Scientist: The target is a DNA-binding protein from Eubacteriales, possibly just one domain of it. Its site is mostly helical, with hydrophobic patches among charged side chains.

The target sequence is MVNLKPKTKNWLDIAQDDFEVAGYLFEKKKYLYCIFFCQQTIEKAIKAVYFEKYNKTPPRKHDLMALAGAVGILPELDEATKDFFDLLSQYYLESRYAEDRDAMVISCTGPLTKNLLNKAGELLTWLENKLK

The starting minibinder is MTDEELEELAKEVAGMSDEEADEEMGPVIYYLVEEEDYKSIYKLFRKIKENERLLEIFFEIYFQALAEAEQ

Backbone model:
Amino acid sequence: MVNLKPKTKNWLDIAQDDFEVAGYLFEKKKYLYCIFFCQQTIEKAIKAVYFEKYNKTPPRKHDLMALAGAVGILPELDEATKDFFDLLSQYYLESRYAEDRDAMVISCTGPLTKNLLNKAGELLTWLENKLK
Amino acid sequence: MTDEELEELAKEVAGMSDEEADEEMGPVIYYLVEEEDYKSIYKLFRKIKENERLLEIFFEIYFQALAEAEQ
């Protein structure tokens, strides 16, 4: 029986909310924003696992590979997932500046974004299962 | 923040110019990011998401707040 700590559940609820936001933004064709929230989804889901495992406030980091290292899940990730984490982290870093965002919006296509959204959903489920 | 406070903010900014809405939402979003109160950020998003103008203002502030919080 899983009886998550309150702060773990809070992080997980936020991750699930972020994923809902990502789906909404995809339907609105706001692809860069959708991808941004895909990164947020995975970040918060990892932080949920971190808090449950260590009973400590997660690092205030946004680099998904760094967070995966901190929580100890790197050995479980295949190369495609590591590439995905790096890509989302790069989108997060570059989207924070208006100049970079304008260029990025042009490159974010529907097919690319749908692929990333689907992968984020799969990884959210995978991370949720680690809390069971 | 309470849902009532966020609803009041959303109603107020809907009637404002872009500059006024930015000035009103900015401090709130910065505070919520600093406190890591992402549930309140999500609630605000839900109240404005159908207003394209406000949504763009929200994201510009949110991106900037996240970047500055890393400092």

Colleague: The structures and binding effects are all model predictions, so experiments might show something different. The binder meets the site mainly through helices 3 and 4.

Scientist: Take the binder's glutamate 52 to aspartate and phenylalanine 59 to methionine, both in helix 4. Where does that variant land relative to the start?

Colleague: Far above it in predicted binding, so it becomes the current lead. Asp52 keeps the salt bridge to target Lys28 but loses Lys30. Met59 still packs on target Tyr33 and Phe37, while binder Phe45 picks up the Leu25 contact it gives up. Flexible methionine may let its neighbors settle, though neither substitution is isolated.

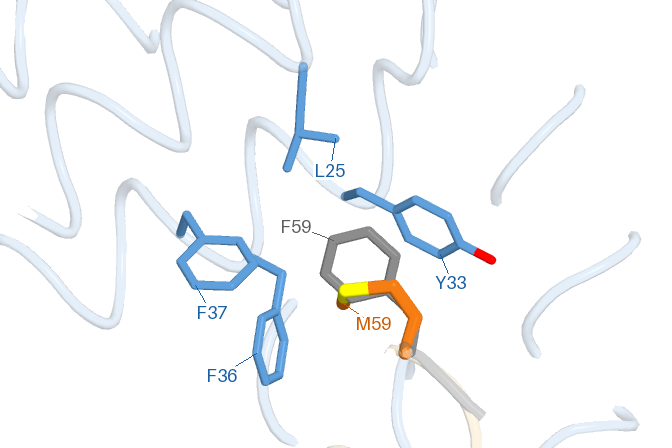
Phenylalanine 59 to methionine near target Leu25, Tyr33 and Phe37, with the old side chain gray, the new orange and target residues blue. The close-ups each come from a single predicted structure, whose polar contacts are dashed; the text goes by what most predictions agree on, which may be fewer bonds.

Scientist: Tyrosine 38 to methionine and lysine 39 to threonine, in helix 3: keep or toss?

Colleague: Toss; predicted binding worsens sharply. Tyr38 lies against target Trp11, Ile14 and Lys44, while Lys39 hydrogen-bonds to Asn10 and pairs with Asp13. Neither replacement holds a steady contact, which probably loosens this end of the interface.

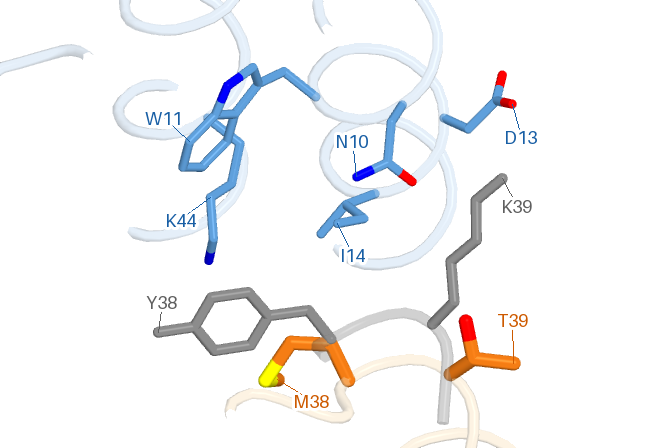
Tyrosine 38 to methionine and lysine 39 to threonine near target Trp11, Asp13 and Ile14.

Scientist: How do glutamate 36 to tyrosine, in a loop, and tyrosine 42 to arginine, in helix 3, alter the interaction?

Colleague: It is predicted to weaken. Tyr36 trades the salt bridge to target Arg60 for a hydrogen bond. Arg42 pairs with target Asp18, but loses the Val21 and Glu20 contacts and sits near Lys44, whose charge may repel it.

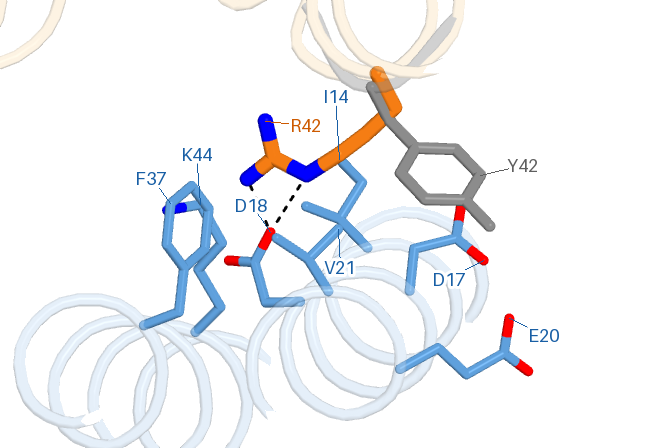
Tyrosine 42 to arginine near target Asp18, Val21 and Lys44.

Scientist: Where do phenylalanine 63 to asparagine, leucine 66 to glycine and glutamate 70 to aspartate land, around the end of helix 4?

Colleague: Below the current lead, by prediction. Asn63 exchanges packing on target Tyr33, Phe36, Arg96 and Arg101 for a hydrogen bond to Ser95, and Gly66 leaves Phe36. Asp70 retains target His62 and Arg96, so lost hydrophobic cover is the likelier cause.

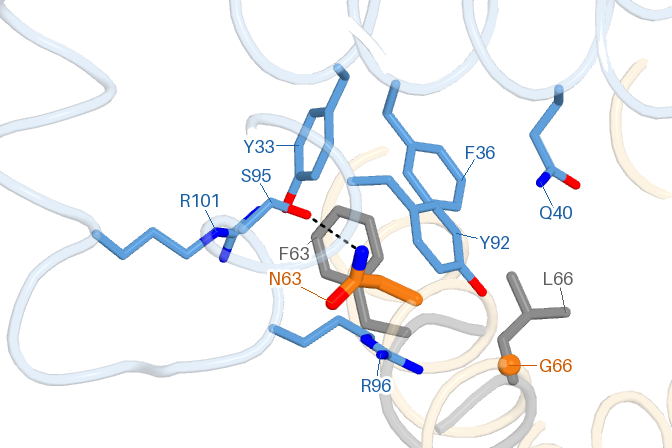
Phenylalanine 63 to asparagine and leucine 66 to glycine near target Tyr33, Phe36 and Ser95.

Scientist: Tyrosine 38 to phenylalanine, leucine 55 to isoleucine in helix 4, and glutamate 70 to aspartate: keep or toss?

Colleague: Keep all three; computed binding improves. Phe38 preserves a ring against target Ile14 and Lys44. Ile55 leaves target Leu25 and adds Lys30 and Tyr33 to its Lys28 contact. Asp70 holds His62 and Arg96 but drops Tyr92. The credit can't be divided.

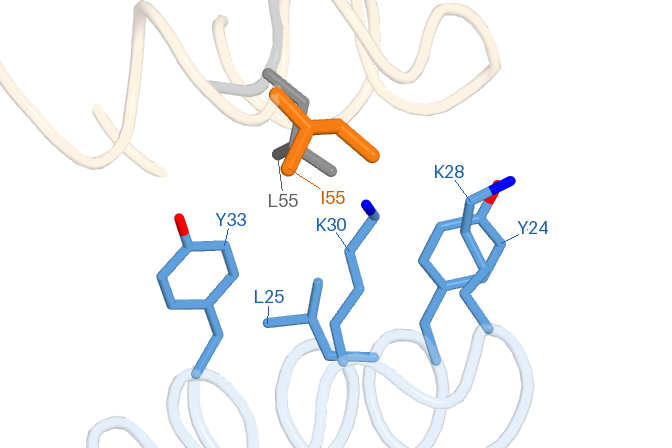
Leucine 55 to isoleucine near target Leu25, Lys28, Lys30 and Tyr33.

Scientist: What do glutamate 36 to aspartate and phenylalanine 63 to histidine do to the interaction?

Colleague: They leave it about the same in the model, so the lead stands. Asp36 still pairs with target Arg60. His63 loses target Tyr33 and Arg101, but its ring still covers Phe36, which may be enough.

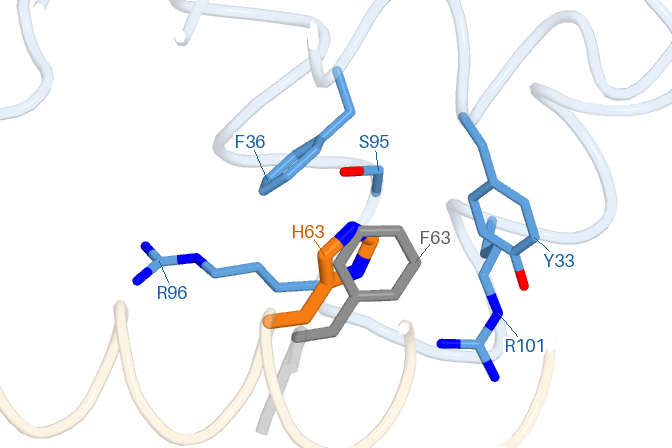
Phenylalanine 63 to histidine near target Tyr33, Phe36 and Arg96.

Scientist: Where does glutamate 36 to aspartate land when paired with glutamate 50 to alanine, in the loop after helix 3?

Colleague: On par in predicted binding, and it isn't adopted. Asp36 now leaves target Arg60 for Ile14. A backbone hydrogen bond to target Lys28 replaces Glu50's bond to Tyr24. Neither old contact seems essential.

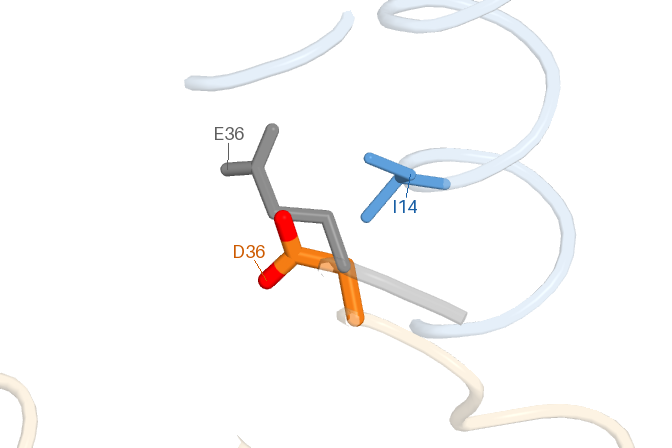
Glutamate 36 to aspartate near target Ile14, with the old binder laid onto the new pose.

Scientist: Tyrosine 42 to valine and phenylalanine 63 to isoleucine: keep or toss?

Colleague: Keep both; predicted binding improves. Val42 retains packing on target Asp17 and Val21 without the hydrogen bond to Glu20, and binder Arg46 gains a salt bridge to Asp17. Ile63 still meets target Tyr33, Phe36 and Arg96. Compact hydrophobic side chains apparently suffice, though either could drive the gain.

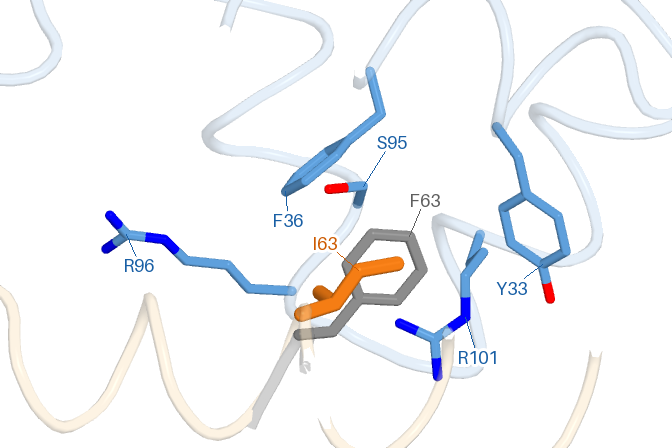
Phenylalanine 63 to isoleucine near target Tyr33, Phe36 and Arg96.

Scientist: How do phenylalanine 38 to arginine and glutamate 50 to tyrosine affect the interaction?

Colleague: It is greatly diminished in the prediction. Arg38 keeps target Ile14 but loses Trp11 and brings positive charge near Lys44. Binder Lys39 also loses its salt bridge. Position 50 only grazes target Tyr24 either way, so I suspect the arginine.

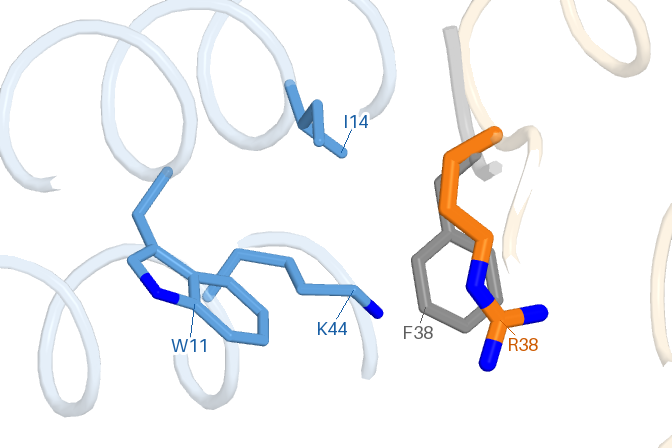
Phenylalanine 38 to arginine near target Trp11, Ile14 and Lys44.

Scientist: Where do glutamate 36 to glutamine and glutamate 50 to glutamine land?

Colleague: Level with the current lead in the model, so it stays. Gln36 rests on target Arg60 without the salt bridge, and Gln50 remains peripheral. Both charges look dispensable.

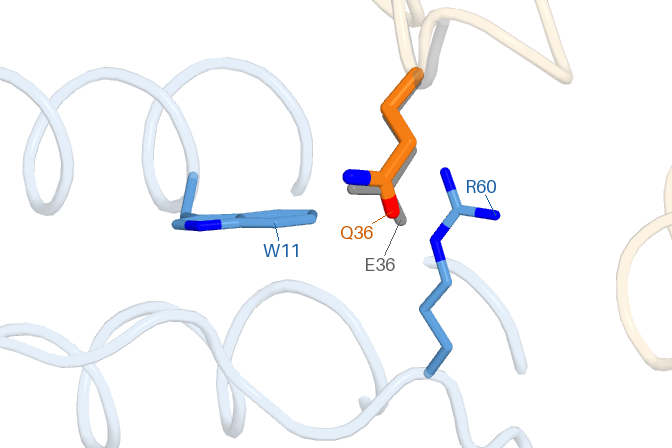
Glutamate 36 to glutamine near target Trp11 and Arg60.

Scientist: Glutamate 36 to alanine, with alanine 67 to leucine in helix 4: keep or toss?

Colleague: Toss; computed binding worsens. Ala36 loses target Arg60, as does the backbone of binder Glu34. Leu67 adds target Tyr92, but binder Ile63 comes off Arg96. A loosened loop or a crowded helix could be responsible.

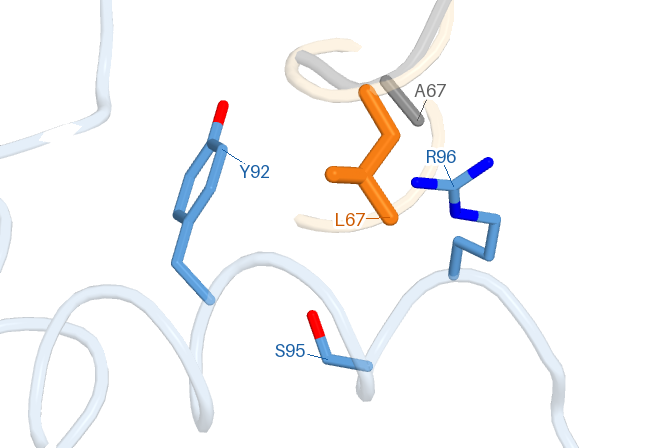
Alanine 67 to leucine near target Tyr92 and Arg96.

Scientist: How do aspartate 52 to glutamine and glutamine 64 to tryptophan, in helix 4, change the interaction?

Colleague: Hardly at all, by prediction, so neither is kept. Gln52 swaps the salt bridge to target Lys28 for a hydrogen bond to Lys30. Trp64, like the glutamine, only brushes target Arg96.

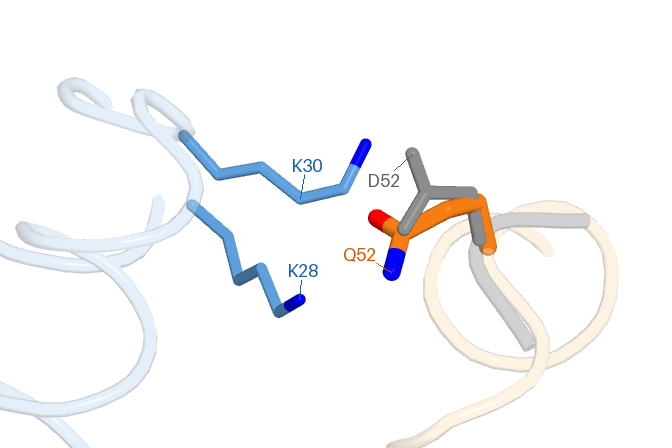
Aspartate 52 to glutamine near target Lys28 and Lys30.

Scientist: Where do valine 42 to arginine and the terminal glutamine 71 to tyrosine land?

Colleague: Below the current lead in predicted binding. Position 71 has no steady contact either way. Arg42 again gains target Asp18, leaves Val21 and approaches Lys44, suggesting the salt bridge doesn't cover the cost.

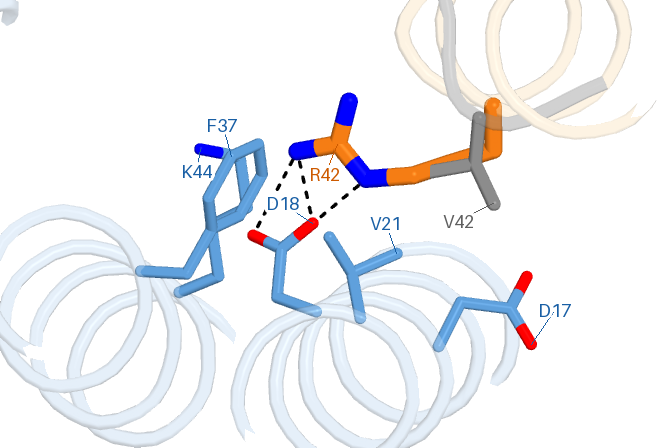
Valine 42 to arginine near target Asp18, Val21 and Lys44.

Scientist: Phenylalanine 45 to isoleucine in helix 3, glutamate 56 to leucine in helix 4, and alanine 67 to tyrosine: keep or toss?

Colleague: Toss; predicted binding falls steeply. Ile45 keeps target Val21 and gains Phe37, but loses Tyr24 and Leu25. Leu56 cannot pair with target Lys30 or hydrogen-bond to Tyr33. Tyr67 stays on target Arg96, while binder Asp70 loses its salt bridge there. Each could contribute.

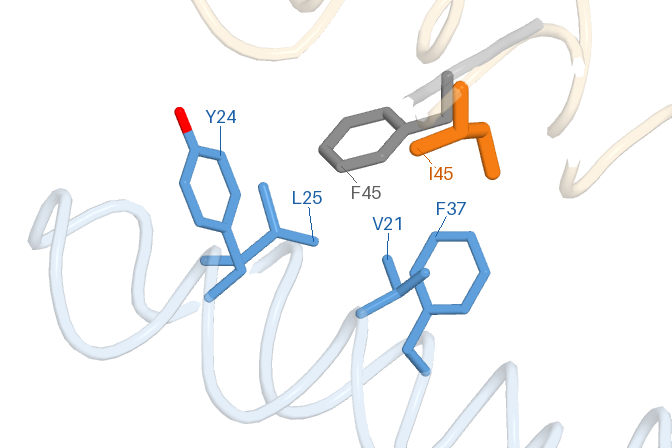
Phenylalanine 45 to isoleucine near target Val21, Tyr24, Leu25 and Phe37.

Scientist: What do glutamate 56 to arginine and tyrosine 62 to phenylalanine, in helix 4, do?

Colleague: The modelled interaction is about unaltered, and the lead stands. Phe62 packs on target Phe36 and Phe37 as tyrosine does. Arg56 gives up target Lys30 and most contact with Tyr33, but binder Asp52 and Ile55 pick these up, perhaps compensating.

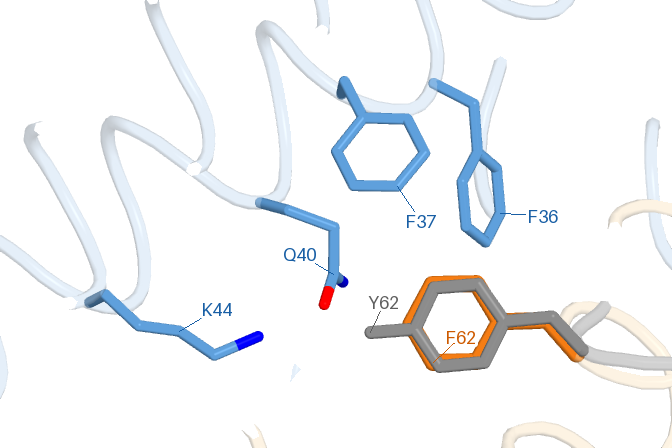
Tyrosine 62 to phenylalanine near target Phe36 and Phe37.

Scientist: Where does a variant combining glutamate 36 to glutamine, glutamate 50 to glutamine and glutamate 56 to arginine land?

Colleague: On par in the prediction, so it isn't adopted. The salt bridges from positions 36 and 56 go, but Gln36 still touches target Arg60 and binder Asp52 again takes Lys30. These acids seem replaceable even together.

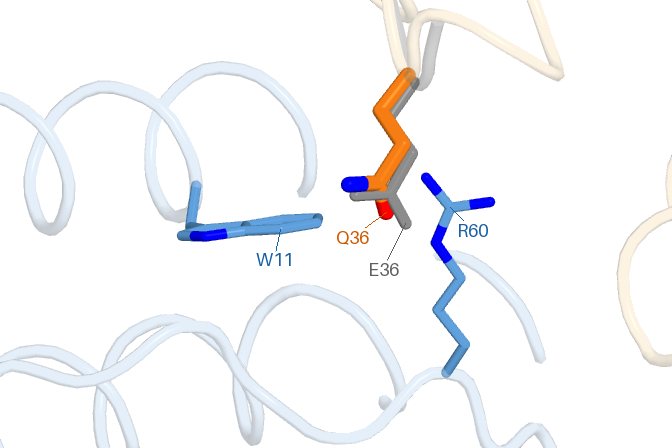
Glutamate 36 to glutamine, in the combined variant, near target Trp11 and Arg60.

Scientist: Glutamate 50 to serine and leucine 66 to tyrosine: keep or toss?

Colleague: Either; predicted binding barely moves, so the lead stays. Ser50 remains marginal. Tyr66 leaves target Phe36 for Gln40, Glu43, His62 and Tyr92, while binder Asp70 loses its bonds to His62 and Arg96. Gains and losses may cancel.

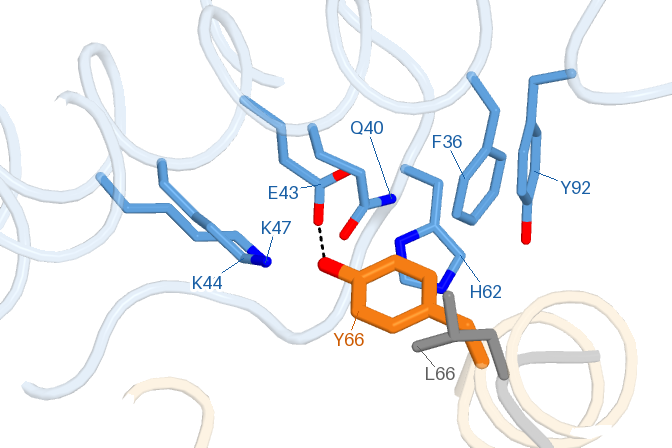
Leucine 66 to tyrosine near target Phe36, Glu43, His62 and Tyr92.

Scientist: How do glutamate 50 to aspartate and aspartate 52 to glycine alter the interaction?

Colleague: The model leaves it about the same, so neither is kept. Asp50 gains a hydrogen bond to target Tyr24, while Gly52 loses Lys28. This edge appears tolerant.

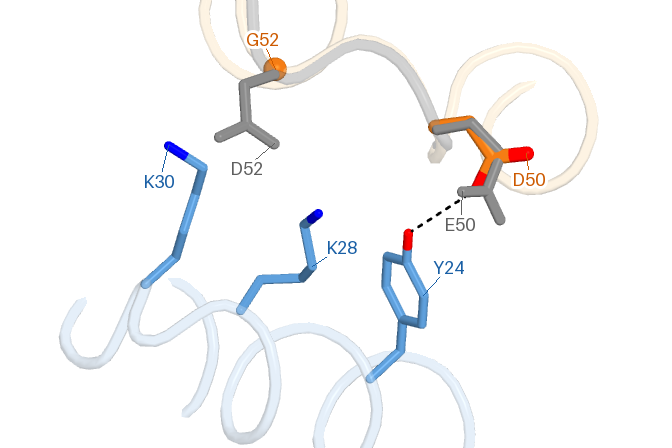
Glutamate 50 to aspartate and aspartate 52 to glycine near target Tyr24 and Lys28.

Scientist: Which design comes out best overall?

Colleague: The one carrying Phe38, Val42, Asp52, Ile55, Met59, Ile63 and Asp70. It is predicted to bind far better than the start, with a confidently modelled interface.

Its sequence is MTDEELEELAKEVAGMSDEEADEEMGPVIYYLVEEEDFKSIVKLFRKIKENDRLIEIFMEIYIQALAEADQ

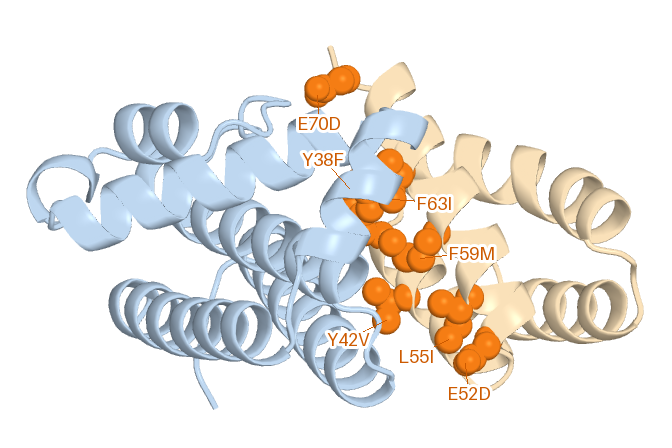
The final complex, with the target pale blue, the binder pale orange and side chains that differ from the start as orange spheres.

Scientist: So what does this target want from a binder?

Colleague: The predictions favor a hydrophobic face with charged edges, though the substitutions come in groups, so single roles are inferred. On binder helix 3, that means an aromatic ring at 38 against target Trp11 and Ile14, valine at 42 on Val21, and phenylalanine at 45 on Tyr24 and Leu25. Binder Lys39 and Arg46 complement target Asp13, Asp17 and Glu20.

On helix 4, they favor Ile55 beside target Lys28 and Lys30, then Met59, a ring at 62 and Ile63 over the patch of Tyr33, Phe36 and Phe37. Binder Asp70 meets target His62 and Arg96. Binder positions 50, 52 and 56 allow more freedom.

The predictions argue against arginine at 38 or 42 near target Lys44, against asparagine at 63 together with glycine at 66, and, less clearly, against bulk at 67.